The target is bacterial ammonia monooxygenase.

Target sequence: MSQVSPILRRGTTGYFHWCPACDVMHQLPDGWLFNADVNKPTFSPSFKHGGKRVEIVDGKWTGEWVRDANGAPVDGTCHYVITAGMIHFCNDSWHGRFDVVPMPPIPSHISDFI

Starting minibinder sequence: QFYSITIHYRDDEGFSAYIFFAFFEDGTLIVTIVFRGSPEEIIRVFSANEFDKAMKWAKAEVERVKRERRQ

The predicted pose of the binder on its target:
Amino acid sequence: MSQVSPILRRGTTGYFHWCPACDVMHQLPDGWLFNADVNKPTFSPSFKHGGKRVEIVDGKWTGEWVRDANGAPVDGTCHYVITAGMIHFCNDSWHGRFDVVPMPPIPSHISDFI
Amino acid sequence: QFYSITIHYRDDEGFSAYIFFAFFEDGTLIVTIVFRGSPEEIIRVFSANEFDKAMKWAKAEVERVKRERRQ
Repeated sequence: MSQVSPILRRGTTGYFHWCPACDVMHQLPDGWLFNADVNKPTFSPSFKHGGKRVEIVDGKWTGEWVRDANGAPVDGTCHYVITAGMIHFCNDSWHGRFDVVPMPPIPSHISDFI
Repeated sequence: QFYSITIHYRDDEGFSAYIFFAFFEDGTLIVTIVFRGSPEEIIRVFSANEFDKAMKWAKAEVERVKRERRQ
């Protein structure tokens, strides 16, 4: 995996970017329409990441999801469109965002995943 | 519309991994695991209907790598 712009990394099966709403990297897999501009990327259609929250106990992943009182995994869905280097959040995401923001530079502490 | 799941695992001792589950329209599920401090990607292909198997495999793989780095 290598950084191809301040906002994008290239892996074997697609691109990766930092999500400022979820505070994680999201995968942008190959097979989407892509304008080939790594500085102002446009991907079509939308991305919908069904991130379920993972259970951490004493700093260790238990291998389970965080579950609500009914035993269901807690939703972490993040839904957005990337157009010209901007993230357009859809309002059906777990975080409730609906704004348009620039794709942020990938944080330096993530650069260790080179 | 693409669907994926991302798991970020980290602990207080500096271990960090990302697990990416990418669900493709052809029914393929590709799992990619990356680790802090390594340029290599661990990749395995499943069918989309094998998600439970893929999750169990990914958990075991992360735990194996975590054990090896602590030894």

All structures and binding outcomes here are computed predictions, not laboratory measurements.

With tyrosine 3 to asparagine, the binder's predicted hold on the target tightens greatly. The tyrosine only grazes the target's Lys48, whereas asparagine hydrogen bonds to that residue's backbone and rests against target Trp32. A small polar residue seems to suit this loop, even though binder Phe2 gives up its own bond to Lys48. This variant becomes the current lead.

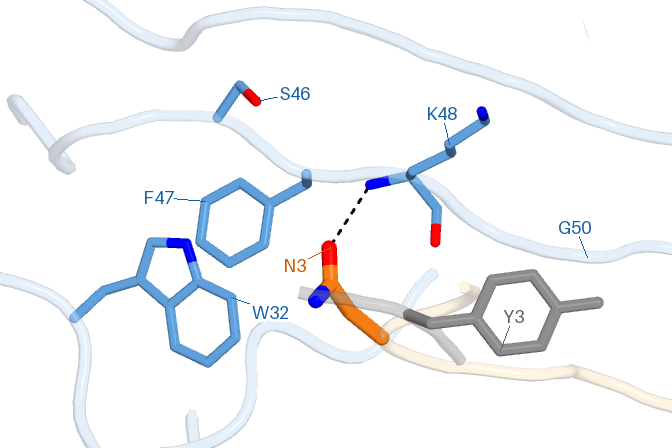
Tyrosine 3 to asparagine near target Trp32 and Lys48, with the old side chain gray, the new one orange and target residues blue. In every panel, a dashed line is a polar contact in that particular model; the discussion ignores those that don't recur across predictions.

Given serine 4 to lysine and alanine 17 to leucine, the binder is predicted to bind far worse than the current lead. Its Ser4 pairs backbone to backbone with target Gly50, and its Ala17 skims target Phe113. The variant has no reliable placement, so crowding by the larger side chains is only a guess.

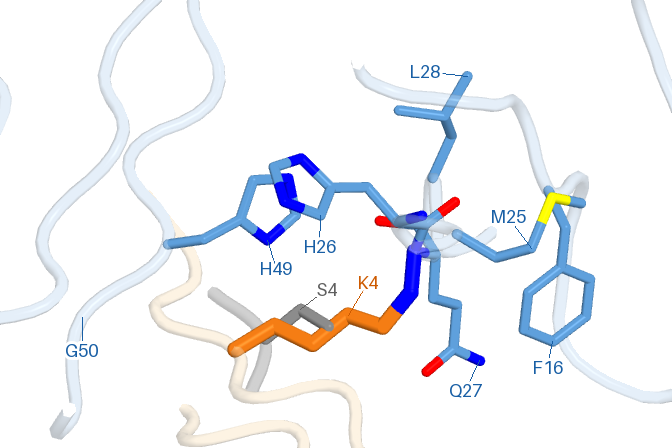
Serine 4 to lysine, with target Gln27, His49 and Gly50.

The predicted binding call for phenylalanine 2 to proline with tyrosine 9 to glutamate is a large gain. Proline keeps only target Gly50 among the phenylalanine's partners. Glutamate moves position 9's hydrogen bond from the backbone of target Gly59 to that of Trp61, and lies against target Lys60, which gains a salt bridge to binder Glu63. Negative charge may suit that spot, but neither replacement is tested alone. Both carry forward.

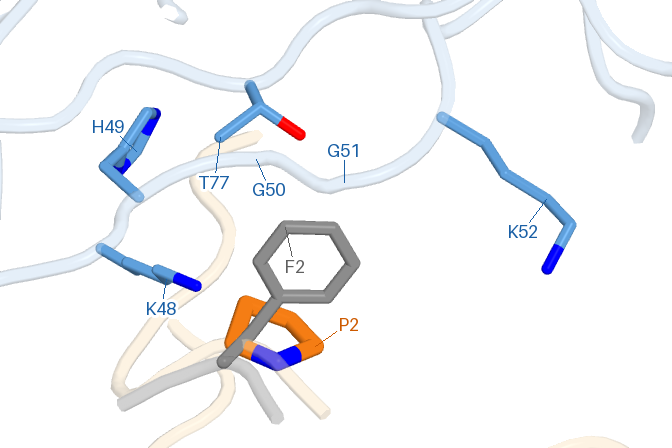
Phenylalanine 2 to proline, with target Lys48, His49, Gly50 and Thr77.

With phenylalanine 21 to glutamine and glutamate 41 to leucine, modelled affinity comes out far behind the current lead. Binder Glu41 hydrogen bonds to target Thr12, which a leucine side chain cannot do. Binder Phe21 hardly meets the target and may instead support the fold. No dependable complex emerges to tell these possibilities apart.

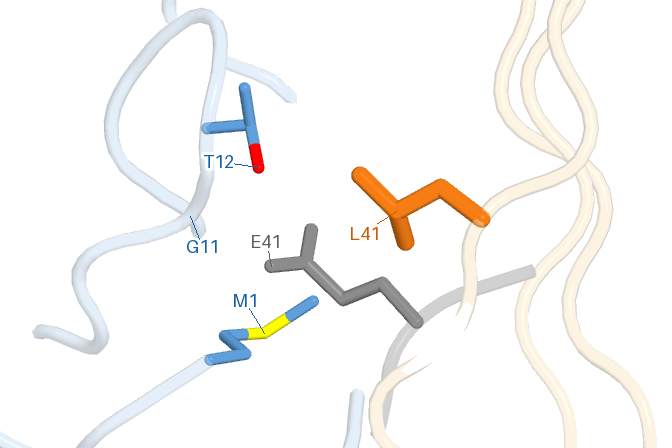
Glutamate 41 to leucine, with target Met1, Gly11 and Thr12.

Next come isoleucine 5 to leucine and histidine 8 to leucine. This binder is predicted to bind more strongly than the current lead. Its Leu5 keeps target Gly50 and also reaches Val54 and Trp65, while its Leu8 settles against target Val24, which histidine only brushes. Better nonpolar packing at either site could explain the gain, and both replacements are kept.

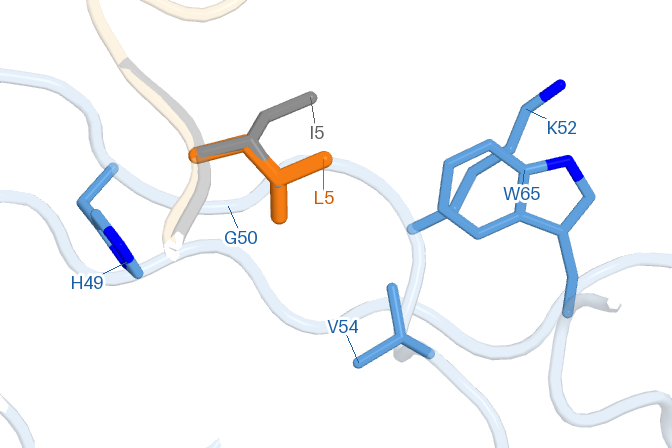
Isoleucine 5 to leucine, with target Gly50, Val54 and Trp65.

With glutamate 9 to lysine, the computed hold loosens sharply. Glutamate lies against target Lys60 and Trp61 and bonds to the latter's backbone, while lysine finds no stable partner. Binder Arg10 also loses its backbone bond to target Gly59. Repulsion from Lys60 and the loss of a hydrogen bond acceptor are both plausible causes.

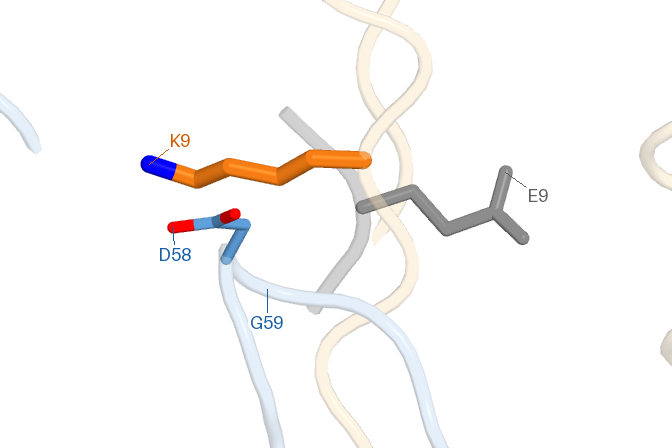
Glutamate 9 to lysine near target Asp58 and Gly59, with the old binder overlaid on the new pose.

If the binder is given glutamate 9 to serine and phenylalanine 20 to glutamine, it is expected to bind much worse. Serine scarcely reaches target Trp61. Glutamine trades the ring's packing against target Phe16, Met25 and Gln27 for a hydrogen bond to Gln27, apparently a poor exchange. The binder also shifts, and its Asn3 loses backbone pairing with target Lys48.

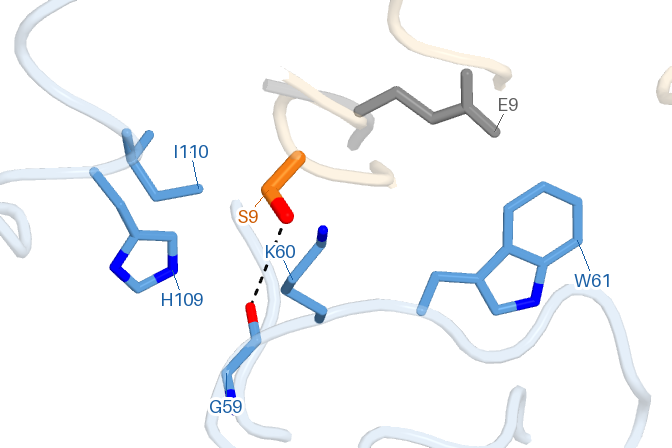
Glutamate 9 to serine near target Lys60 and Trp61, with the old binder overlaid on the new pose.

For phenylalanine 20 to glutamine with phenylalanine 21 to histidine, the predicted call is a heavy loss. The variant finds no convincing binding position. Making both residues more polar probably sacrifices packing against target Phe16 and Met25, and may unsettle the binder's second strand.

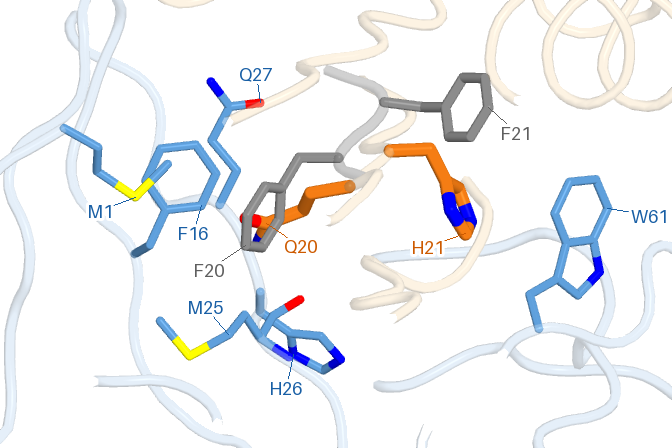
Phenylalanine 20 to glutamine and phenylalanine 21 to histidine, with target Phe16, Met25, Gln27 and Trp61.

The expected affinity for isoleucine 7 to threonine with glutamate 63 to arginine falls far behind the current lead. Binder Ile7 nestles against target Val54 and Trp61, and binder Glu63 now only brushes target Lys60. Neither new residue keeps a steady contact, and the binder shifts. Threonine may be too small and polar here, while arginine may repel Lys60.

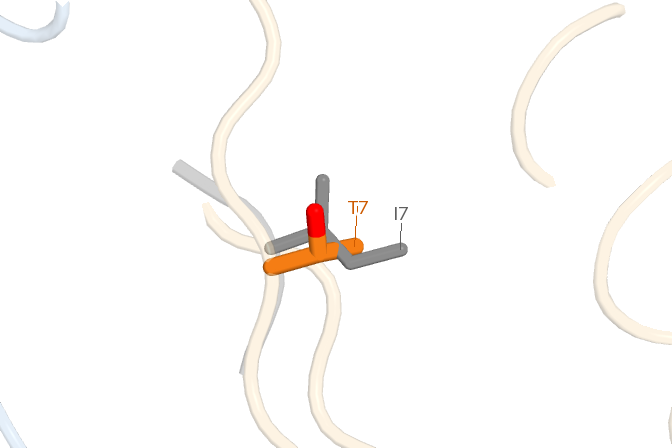
Isoleucine 7 to threonine, with the old binder overlaid on the new pose and no target residue near enough to draw.

Another variant combines glutamate 9 to leucine with phenylalanine 20 to tyrosine. It is predicted to bind much more weakly than the current lead. Tyrosine keeps the ring's partners and adds a bond to target Met25's backbone. Leucine touches target Ile56 and Trp61 but drops the hydrogen bond to Trp61. That bond may matter more than the added contacts, though the two effects cannot be separated.

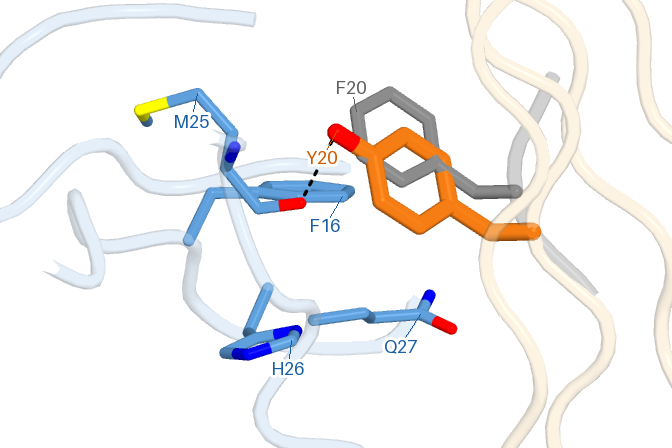
Phenylalanine 20 to tyrosine, with target Phe16, Met25, His26 and Gln27.

With phenylalanine 20 to lysine and isoleucine 30 to leucine, the modelled hold loosens greatly. No trustworthy arrangement emerges. Putting a charge against the target's nonpolar Phe16 and Met25 looks costlier than reshaping the side chain beside target Thr13, but that is an inference from chemistry.

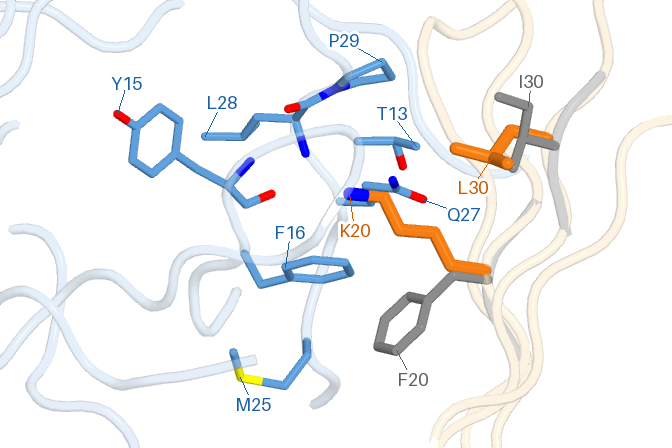
Phenylalanine 20 to lysine and isoleucine 30 to leucine, overlaid on the earlier pose near target Thr13, Phe16 and Met25.

Given phenylalanine 24 to glutamine and phenylalanine 51 to leucine, the binder is expected to bind about as well as before. Glutamine largely lets go of target Pro29 and Asp30, while leucine maintains the contact with target Trp65. Neither ring appears essential, and the current lead stays.

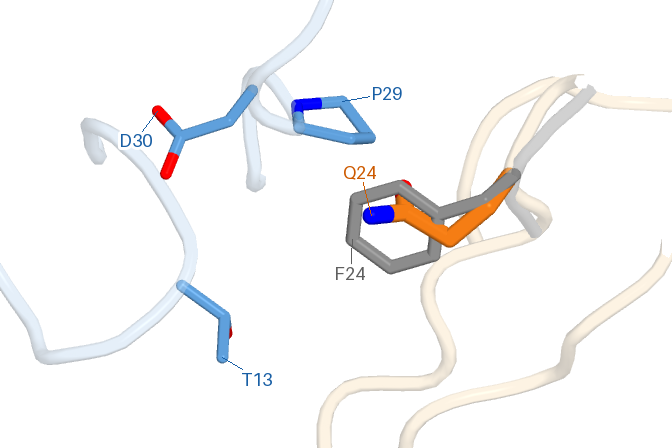
Phenylalanine 24 to glutamine, with target Thr13, Pro29 and Asp30.

The computed call for glutamate 9 to glutamine with methionine 55 to lysine is essentially no change. Glutamine preserves the bond to target Trp61's backbone, suggesting that this bond matters more than negative charge. Lysine keeps methionine's contact with Trp61 but loses target Trp65. Neither replacement is adopted.

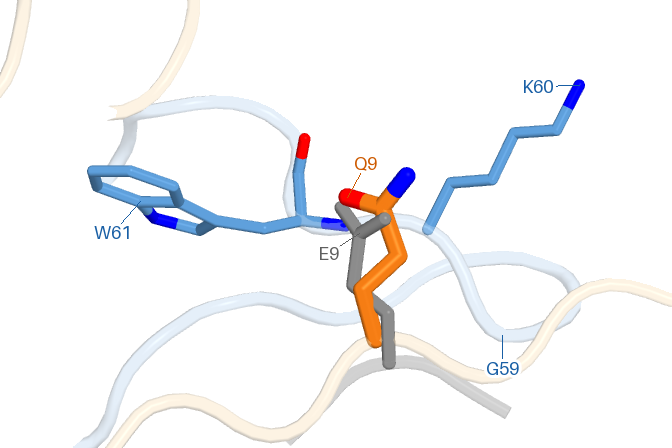
Glutamate 9 to glutamine, with target Gly59, Lys60 and Trp61.

With isoleucine 7 to lysine and isoleucine 43 to aspartate, predicted affinity trails the current lead by a wide margin. Charges replace nonpolar side chains that meet target Val54 and Trp61 at one site and Thr12 at the other. Burying them is probably costly, though the modelled complex is too uncertain to show this.

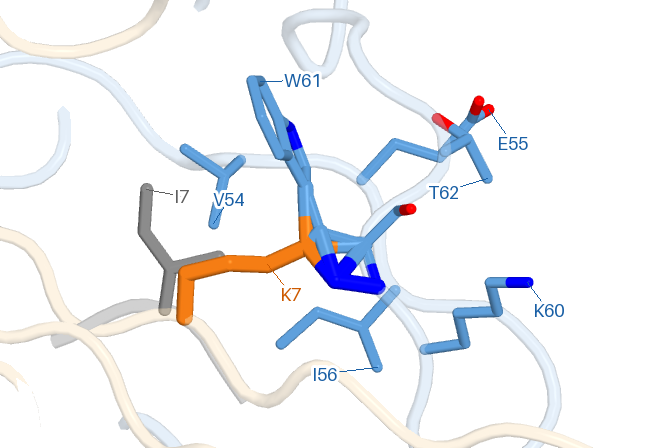
Isoleucine 7 to lysine, with target Val54, Ile56 and Trp61.

Leucine 5 to asparagine is evaluated alone. This binder is expected to bind more weakly than the current lead. Asparagine gains a hydrogen bond to target Gly50's backbone but abandons Val54 and Trp65, suggesting that nonpolar packing is worth more here.

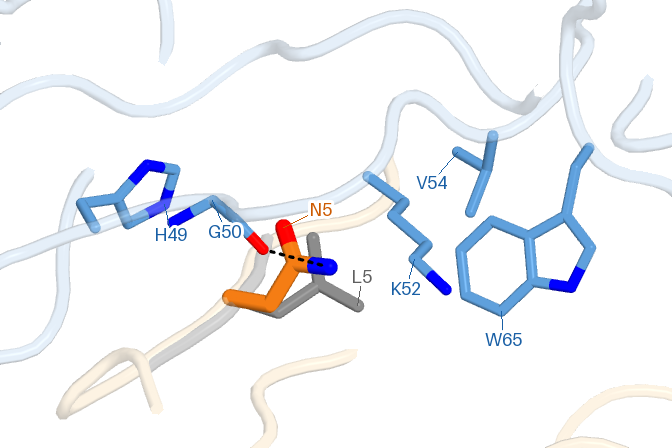
Leucine 5 to asparagine, with target Gly50, Val54 and Trp65.

With leucine 8 to histidine and glutamate 9 to phenylalanine, the predicted hold becomes far looser. Histidine gives up the packing against target Val24. Phenylalanine still touches target Trp61, but its ring cannot supply the hydrogen bond to that backbone. Either loss could contribute.

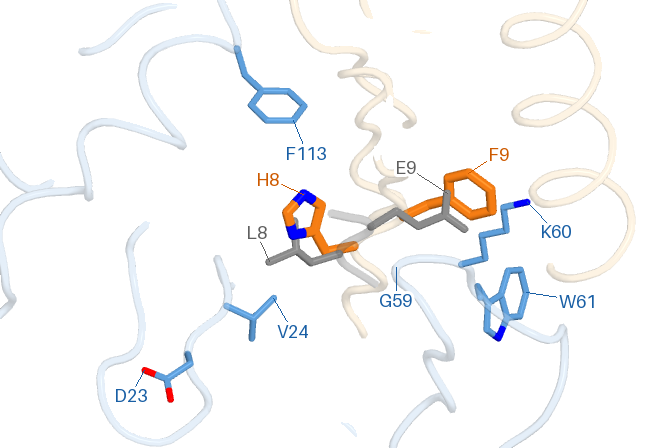
Leucine 8 to histidine and glutamate 9 to phenylalanine, with target Val24, Lys60 and Trp61.

If given serine 4 to asparagine and tyrosine 18 to isoleucine, the binder is predicted to bind worse than the current lead. Asparagine retains backbone pairing with target Lys48 and Gly50 but loses serine's bond to the backbone of Gln27. Isoleucine loses tyrosine's packing and hydrogen bond with target Met25. Both hydroxyl groups may be useful, although neither is tested separately.

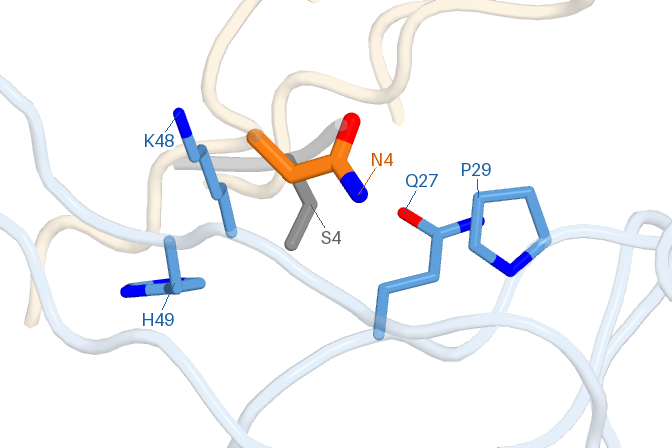
Serine 4 to asparagine, with target Gln27, Lys48 and His49.

The best design overall carries phenylalanine 2 to proline, tyrosine 3 to asparagine, isoleucine 5 to leucine, histidine 8 to leucine and tyrosine 9 to glutamate. Its interface is modelled with confidence, and it is predicted to bind far better than the start.

Final sequence: QPNSLTILERDDEGFSAYIFFAFFEDGTLIVTIVFRGSPEEIIRVFSANEFDKAMKWAKAEVERVKRERRQ

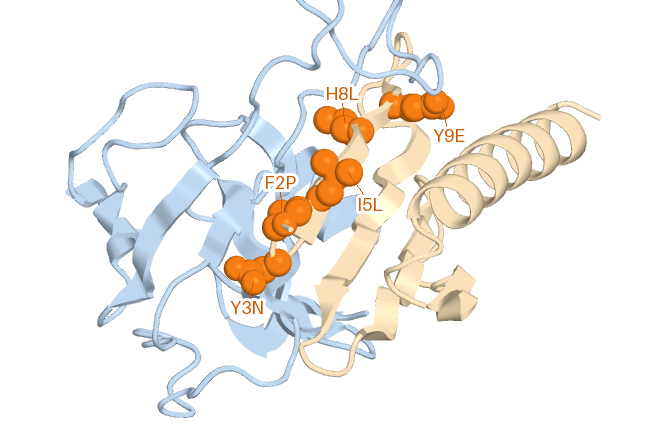
The final complex, with the target pale blue, the binder pale orange and side chains that differ from the start as orange spheres.

The predictions favor a binder whose first strand and preceding loop pair with the target's backbone at Lys48 and Gly50, with small polar residues such as Asn3 and Ser4. Nonpolar side chains follow: Leu5 and Ile7 cover the target patch of Val54, Trp61 and Trp65, and Leu8 meets target Val24. Binder position 9 is predicted to do best with glutamate or glutamine, which can hydrogen bond to target Trp61's backbone.

On the binder's second strand, the predictions favor keeping Tyr18 and Phe20 around target Met25, though that evidence comes from paired replacements, as does the case for binder Glu41 and Ile43 beside target Thr12. Binder positions 24, 51 and 55 appear more forgiving. The modelled results argue against lysine at position 9, against side chains there that lose the hydrogen bond, and against trading nonpolar packing at positions 5, 7 or 20 for polar or charged groups.